# Fitting a two-helix minibinder to a plant Myb/SANT-like protein

The target is a Myb/SANT-like domain-containing protein from the daisy family, Asteraceae, and the sequence used here may cover just one domain. The binding site spans several helices and nearby loops, with hydrophobic side chains flanked by lysines and arginines.

Target sequence: MANRRGWTTDKKDLLITILQDIVINRGRGDNGSFSSGTYEAVVSKMRDKIPGISLMSKHVQNKIKRPKDKYSTAYNMLNTSGFGWNDANQCVTIVTPKILEEYLKKHPNKNYTANKLFPAYEQLKLVLRKDQAMGNMVDQL

The binder has 63 residues, with two helices joined by a loop.

Starting binder: SDENLSKEELIEKIEKLIKKYNSSVKKWRDIDSEDEDEEDEILAEIIALLLQIFYYIQLFISQ

Computed backbone of the complex, before any changes:
């Protein structure tokens, strides 16, 4: 069975610690200057704590990008006629399959699709609606 | 609206969010990484909780 050596428990713990530092303790905020090269800065801080760690900024970028892309896809669907949010199932729903087919023709390469569970969506939406500066920080991460 | 919350109400919100955050971080840390979708979902929740905590801390400090 394949070993998942890329994101060990130690790397996960360190990533969380660095994200906490970036967001809560150092989130001083000119848009752009803090966040430029953010992924390289994260890798540099991880290297300081675990010397010799094999980690590239693209690995950090990919780890954070996937949930962000999932949110963006769901958000765009919900701003399209014929899609809605189902609170009971915690997912984007659709009234008819025809509307989904037409949407997918215009929007290939989806990171999310209707009827797929997305419990974090409402929390992410809440953050983006409460503060434009917070929305900018999510984009930078 | 959030601007009308008292310092006590803000502390209560922050404490609840920190509890959820700590639980989600432990879950993400301990998960068997064979399911990338589950890992992504938990990480999305962690990021959202962290940013919510930051927002309420800033609001608390501004009072």
């Amino acid at each position: 069975m394949a070993n998942r050596r890329g994101w060990t428990t130690d790397k996960k713990d360190l990533l969380i610690t660095i994200l906490q530092d970036i967001v809560i303790n150092r989130g001083r905020g000119d848009n752009g200057s803090f966040s430029s090269g953010t992924y390289e800065a994260v890798v540099s801080k991880m290297r300081d704590k675990i010397p010799g760690i094999s980690l590239m900024s693209k690995h950090v970028q990919n780890k954070i990008k996937r949930p962000k892309d999932k949110y963006s896809t769901a958000y765009n669907m919900l701003n399209t006629s014929g899609f809605g949010w189902n609170d009971a199932n915690q997912c984007v729903t659709i009234v008819t399959p025809k509307i989904l087919e037409e949407y997918l023709k215009k929007h290939p390469n989806k990171n999310y699709t209707a009827n797929k569970l997305f419990p974090a969506y409402e929390q992410l939406k809440l953050v983006l609606r409460k503060d434009q500066a917070m929305g900018n920080m999510v984009d930078q991460l | 609206s959030d601007e009308n919350l008292s310092k006590e109400e803000l502390i209560e919100k922050i404490e609840k969010l920190i509890k959820k955050y700590n639980s989600s971080v432990k879950k993400w840390r301990d998960i068997d990484s064979e399911d990338e979708d589950e890992e992504d979902e938990i990480l999305a929740e962690i990021i959202a909780l962290l940013l919510q905590i930051f927002y309420y801390i800033q609001l608390f400090i501004s009072q």

Every structure here is a model, and every gain, loss or neutral effect is a computational estimate rather than a measurement. Each variant is compared with its parent, the best design up to that point.

## Along the binder's second helix

The first variant combines E45Y and L50V, and predicted affinity decreases sharply. In the parent, Glu45 grazes the target's Ala120 and Gln123, while Leu50 rests against its Leu19, Gln20 and Val23. Valine is shorter and less suited to a helix, but the variant cannot be placed reliably and either mutation could be responsible.

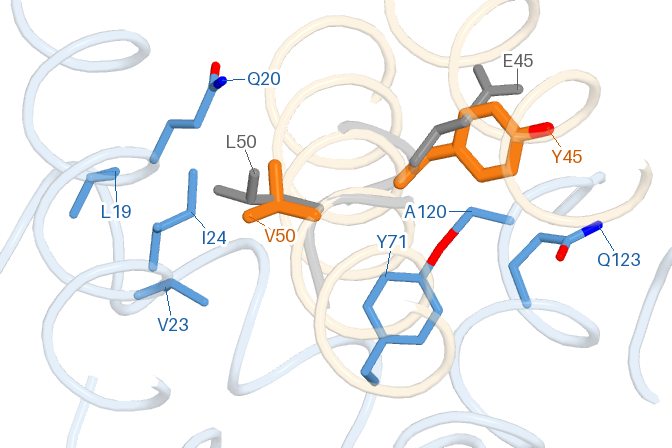
L50V and E45Y near the target's Leu19, Val23 and Gln123, with old side chains in gray, new ones in orange and target residues in blue. Here and below, any dashes link polar atoms that lie close in one sampled model; the description keeps to bonds found in a majority of the models.

I46R, on its own, is computed to be strongly unfavorable. The binder's Ile46 lies against the target's Ile16, and with arginine the binding position becomes uncertain. A long, charged side chain is probably a poor partner for this hydrophobic spot.

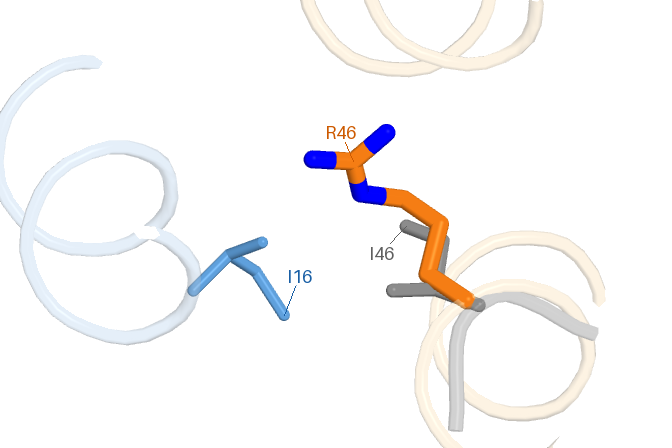
I46R beside the target's Ile16.

With Y21F and F54L together, predicted affinity decreases. The parent's Tyr21 hydrogen-bonds to the target's Gln20, and Phe54 covers its Val23, Gly27 and Met134. The mutations remove a hydroxyl and a flat ring, respectively, but without a trustworthy model of the complex it is unclear which matters.

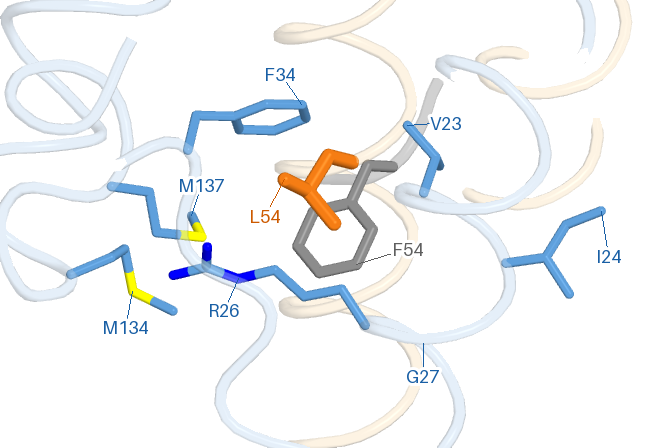
F54L near the target's Val23, Gly27 and Met134.

Pairing I46L with Y55M is computed to be unfavorable. Leu46 still meets the target's Ile16, and Met55 keeps tyrosine's contacts with the target's Lys130 and Met134 while adding Val127. The binder's Tyr56 loses its hydrogen bond to Lys130, but contacts form elsewhere, so the cause is not evident.

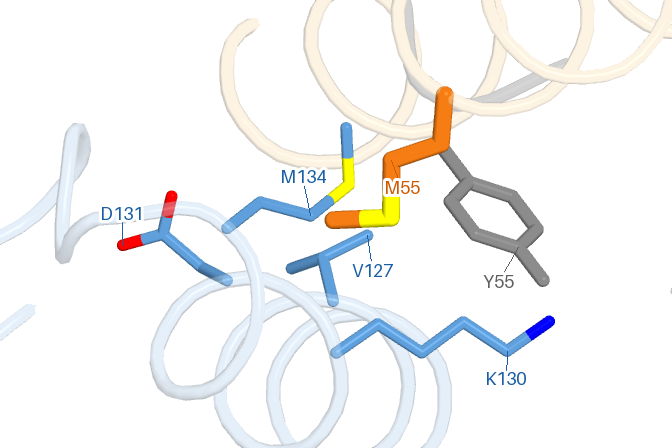
Y55M among the target's Val127, Lys130 and Met134.

F54H leaves predicted affinity essentially unchanged. Histidine stays against the target's Val23, hydrogen-bonds to its backbone and trades Gly27 and Met134 for Arg26. The polar bond may offset lost hydrophobic contact. The starting design remains the parent.

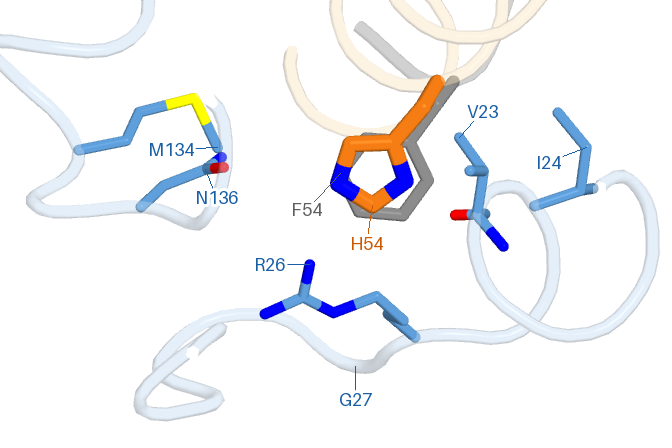
F54H near the target's Val23, Arg26 and Gly27.

## The surface around the target's Leu124

For K20M with E45L, predicted affinity increases greatly. The binder's Lys20 has no consistent partner, whereas Met20 brushes the target's Leu126 and Val127. Leu45 settles against the target's Gln123 and Leu124, a region the glutamate only skims. Removing charges beside a hydrophobic surface plausibly helps, though the whole binder also shifts and neither mutation can take sole credit. Both are carried forward.

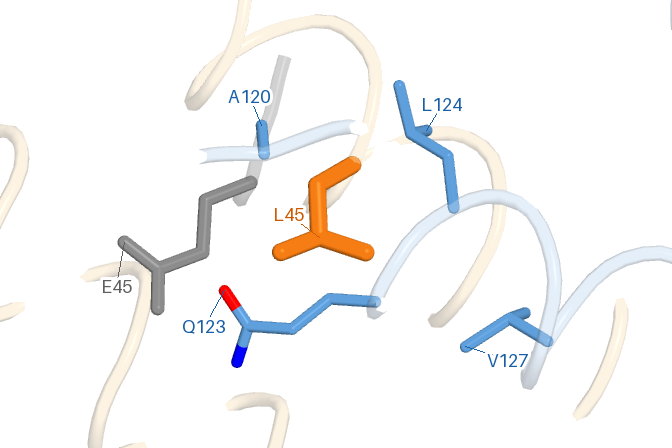
E45L near the target's Gln123, Leu124 and Val127.

Next comes A44F, which is computed to be favorable. Alanine reaches only the target's Pro67, while the ring also meets Ile64, Lys68, Leu124, Leu128 and Leu141. It appears to fill a largely hydrophobic hollow between target helices that a methyl group leaves open. Phe44 joins the parent.

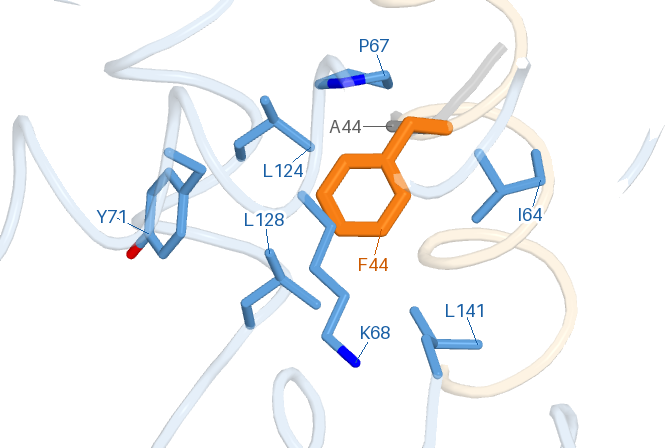
A44F among the target's Ile64, Pro67, Leu124, Leu128 and Leu141.

## The binder's connecting loop and flanking helices

Predicted affinity decreases steeply with I31Q and Y56K. In the parent, the backbone of Ile31 hydrogen-bonds to the target's Lys12, and Tyr56 now hydrogen-bonds to its Arg129. A lysine there might be repelled by the arginine, but this is conjecture, since two residues change and no dependable arrangement emerges.

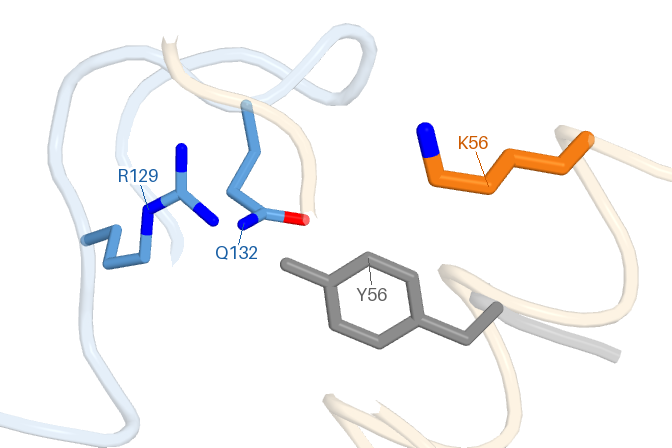
Y56K near the target's Arg129 and Gln132, with the variant laid onto the parent's pose.

R29N plus L43M is computed to be unfavorable. The binder's Arg29 forms a salt bridge with the target's Asp13, which asparagine reduces to a hydrogen bond. Met43 keeps leucine's contacts with the target's Lys63 and Ile64 but loses Leu15. Weaker charge pairing, looser packing or both could account for the result.

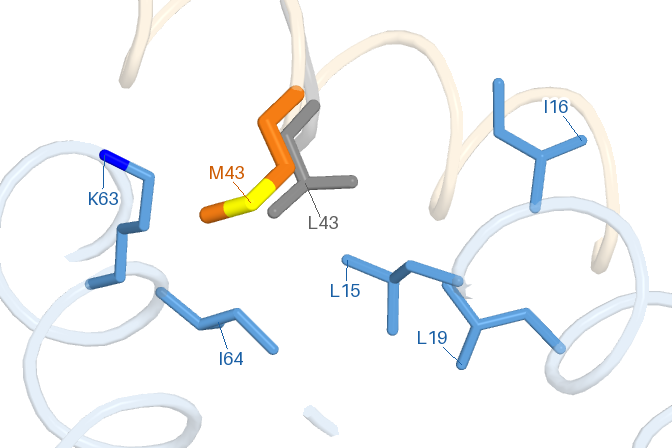
L43M near the target's Leu15, Lys63 and Ile64.

When W28F is combined with E38Y, predicted affinity increases. Phe28 retains tryptophan's contacts with the target's Lys12, Ile16 and Lys63, but gives up Leu15 and the hydrogen bond to the Lys12 backbone. Tyr38 lies against the target's Pro119, where glutamate has no lasting partner. Aromatic rings often pair well with proline, though this variant cannot apportion the gain. Both mutations pass into the new parent.

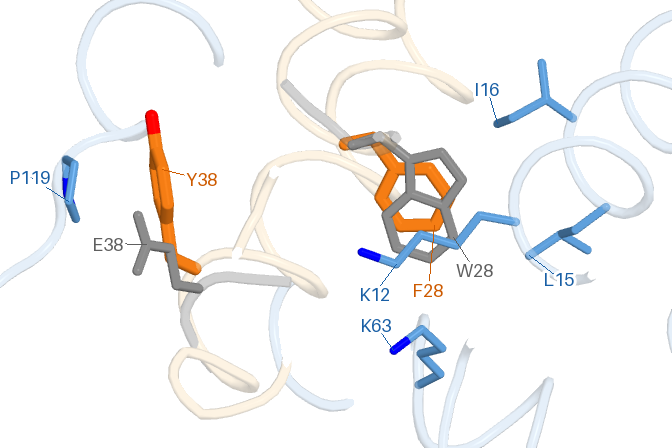
W28F and E38Y near the target's Lys12, Ile16, Lys63 and Pro119.

S33L with Y55F is computed to be about neutral. The binder's Ser33 only grazes the target's Asn3, whereas leucine reaches Gly6 and Trp7. Phe55 keeps the target's Met134 and adds Ala133. Extra contact at these edges brings no clear benefit, and the parent stays.

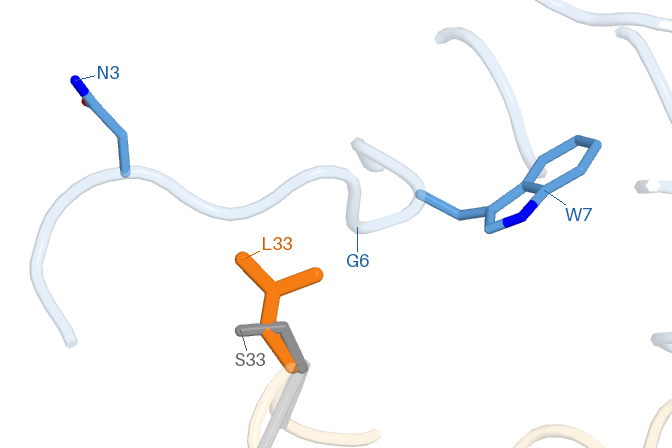
S33L near the target's Asn3, Gly6 and Trp7.

## The binder's hydrophobic face

I42L and F44L together make little difference to predicted affinity. Position 42 goes from brushing the target's Ala120 to having no regular partner. Leu44 holds on to the target's Pro67, Lys68 and Leu124 but falls short of Leu128 and Leu141. Considering the earlier gain over alanine, hydrophobic bulk may matter more here than aromaticity.

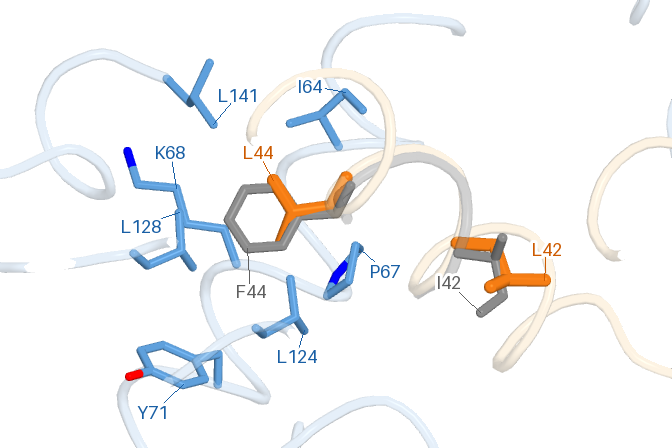
F44L and I42L, with the target's Pro67, Leu124, Leu128 and Leu141.

The double mutation F28D and F54D is computed to be highly unfavorable. Unlike Phe28, Asp28 makes no stable contact around the target's Lys12, Ile16 and Lys63. Position 54 leaves the target's Val23, Ile24 and Gly27 for a salt bridge with Arg26 and backbone hydrogen bonds to Phe34 and Ser35. The binder shifts, and its Tyr21 loses the target's Gln20. The new polar bonds apparently cannot replace the packing of the two rings.

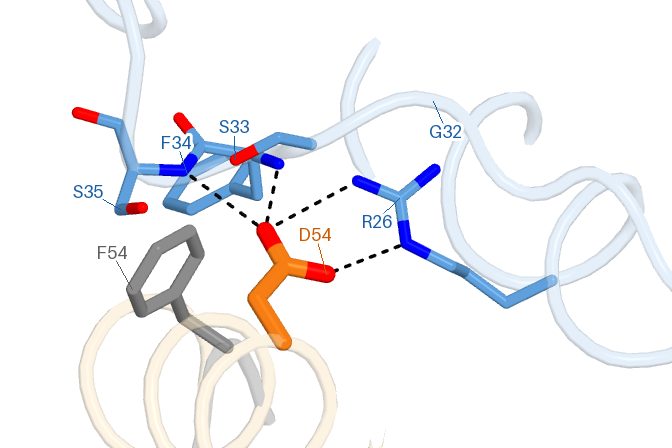
F54D near the target's Arg26, Phe34 and Ser35, with the old binder laid onto the new pose.

Predicted affinity holds roughly steady with Y38A and L51F. Alanine abandons the target's Pro119, while Phe51 adds the target's Arg26 and Phe34 to leucine's contacts with Val23, Met137 and Leu141. The effects may cancel, or both may be small. Neither mutation is kept.

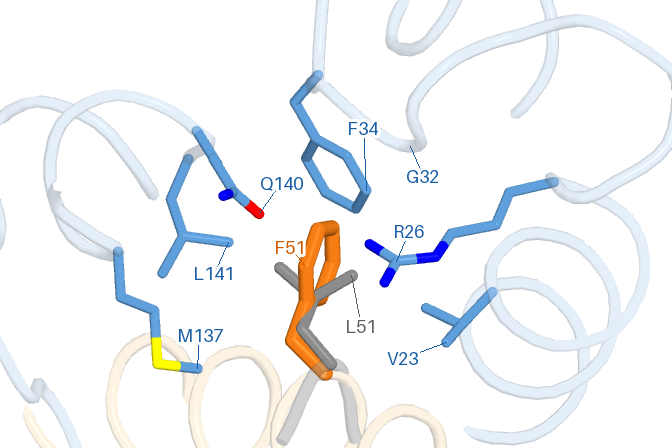
L51F among the target's Val23, Arg26, Phe34 and Met137.

## Around the interface rim

Q58D is computed to be roughly neutral. The binder's Gln58 has no persistent contact, and aspartate only just reaches the target's Arg28. Such a glancing, probably water-exposed encounter seems to add little, even between opposite charges.

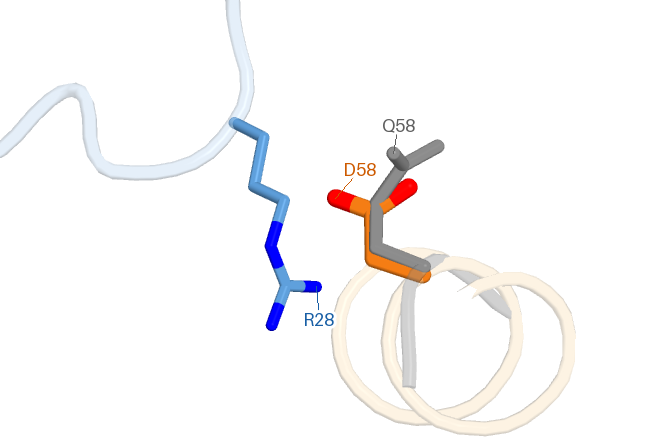
Q58D near the target's Arg28.

With E39D and L45E, predicted affinity decreases. The binder's Glu39 forms salt bridges with the target's Lys12 and Lys63, and the shorter aspartate loses both. Glu45 still meets the target's Gln123 and Leu124, even hydrogen-bonding to Gln123, but returns a charge to a hydrophobic surface. This fits the earlier gain involving E45L, although the broken salt bridges could also explain it.

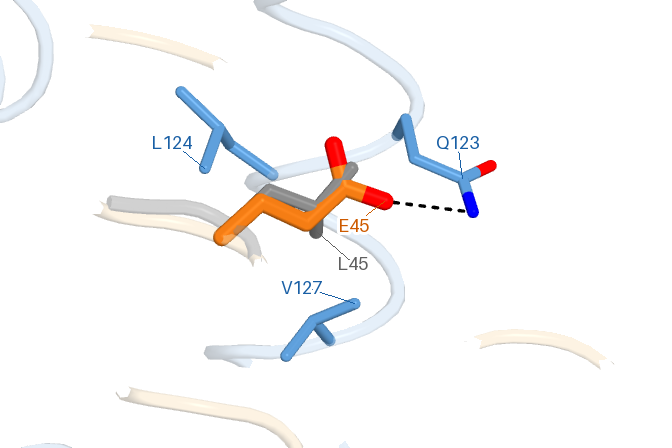
L45E near the target's Gln123, Leu124 and Val127.

Y38H produces no appreciable change in predicted affinity. Histidine rests on the target's Pro119 as tyrosine does. Together with the variant containing Y38A, this suggests that position 38 does not specifically need tyrosine.

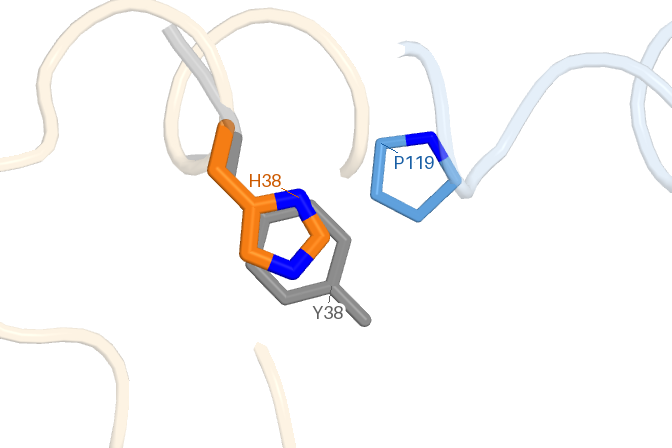
Y38H beside the target's Pro119.

## What the target wants from a binder

The best design carries K20M, W28F, E38Y, A44F and E45L. Its predicted affinity is far higher than the starting binder's, and its interface is modelled with confidence.

Final binder: SDENLSKEELIEKIEKLIKMYNSSVKKFRDIDSEDEDYEDEILFLIIALLLQIFYYIQLFISQ

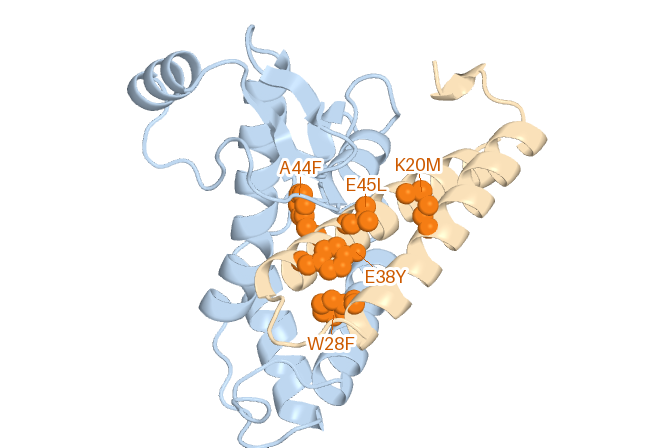
The whole final complex, with the target in pale blue, the binder in pale orange and side chains that differ from the start as orange spheres.

The predictions favor a hydrophobic face along the binder's second helix. Position 44 needs bulk, phenylalanine or apparently leucine, for the hollow by the target's Pro67 and Leu124. Position 46 suits isoleucine against the target's Ile16. Leu45 and Met20, introduced together, cover the target's surface from Gln123 to Leu126, while the binder's Leu43 and Leu50 are worth keeping on the evidence of paired mutations.

Rings are favored at both ends of this face: phenylalanine at 28, by the target's Lys12 and Ile16, and phenylalanine or histidine at 54, by its Val23. The polar contacts to preserve appear to be binder Glu39 with target Lys12 and Lys63, binder Arg29 with target Asp13, and binder Tyr21 with target Gln20, though none is tested alone. Positions 33, 38 and 58 look tolerant.

The predictions argue against arginine at 46 and, from paired mutations, against acids at 28, 45 and 54, shortened salt-bridging side chains, and the combinations E45Y with L50V and I31Q with Y56K. Filling the central hollow is computed to pay off more than adding contacts at the rim.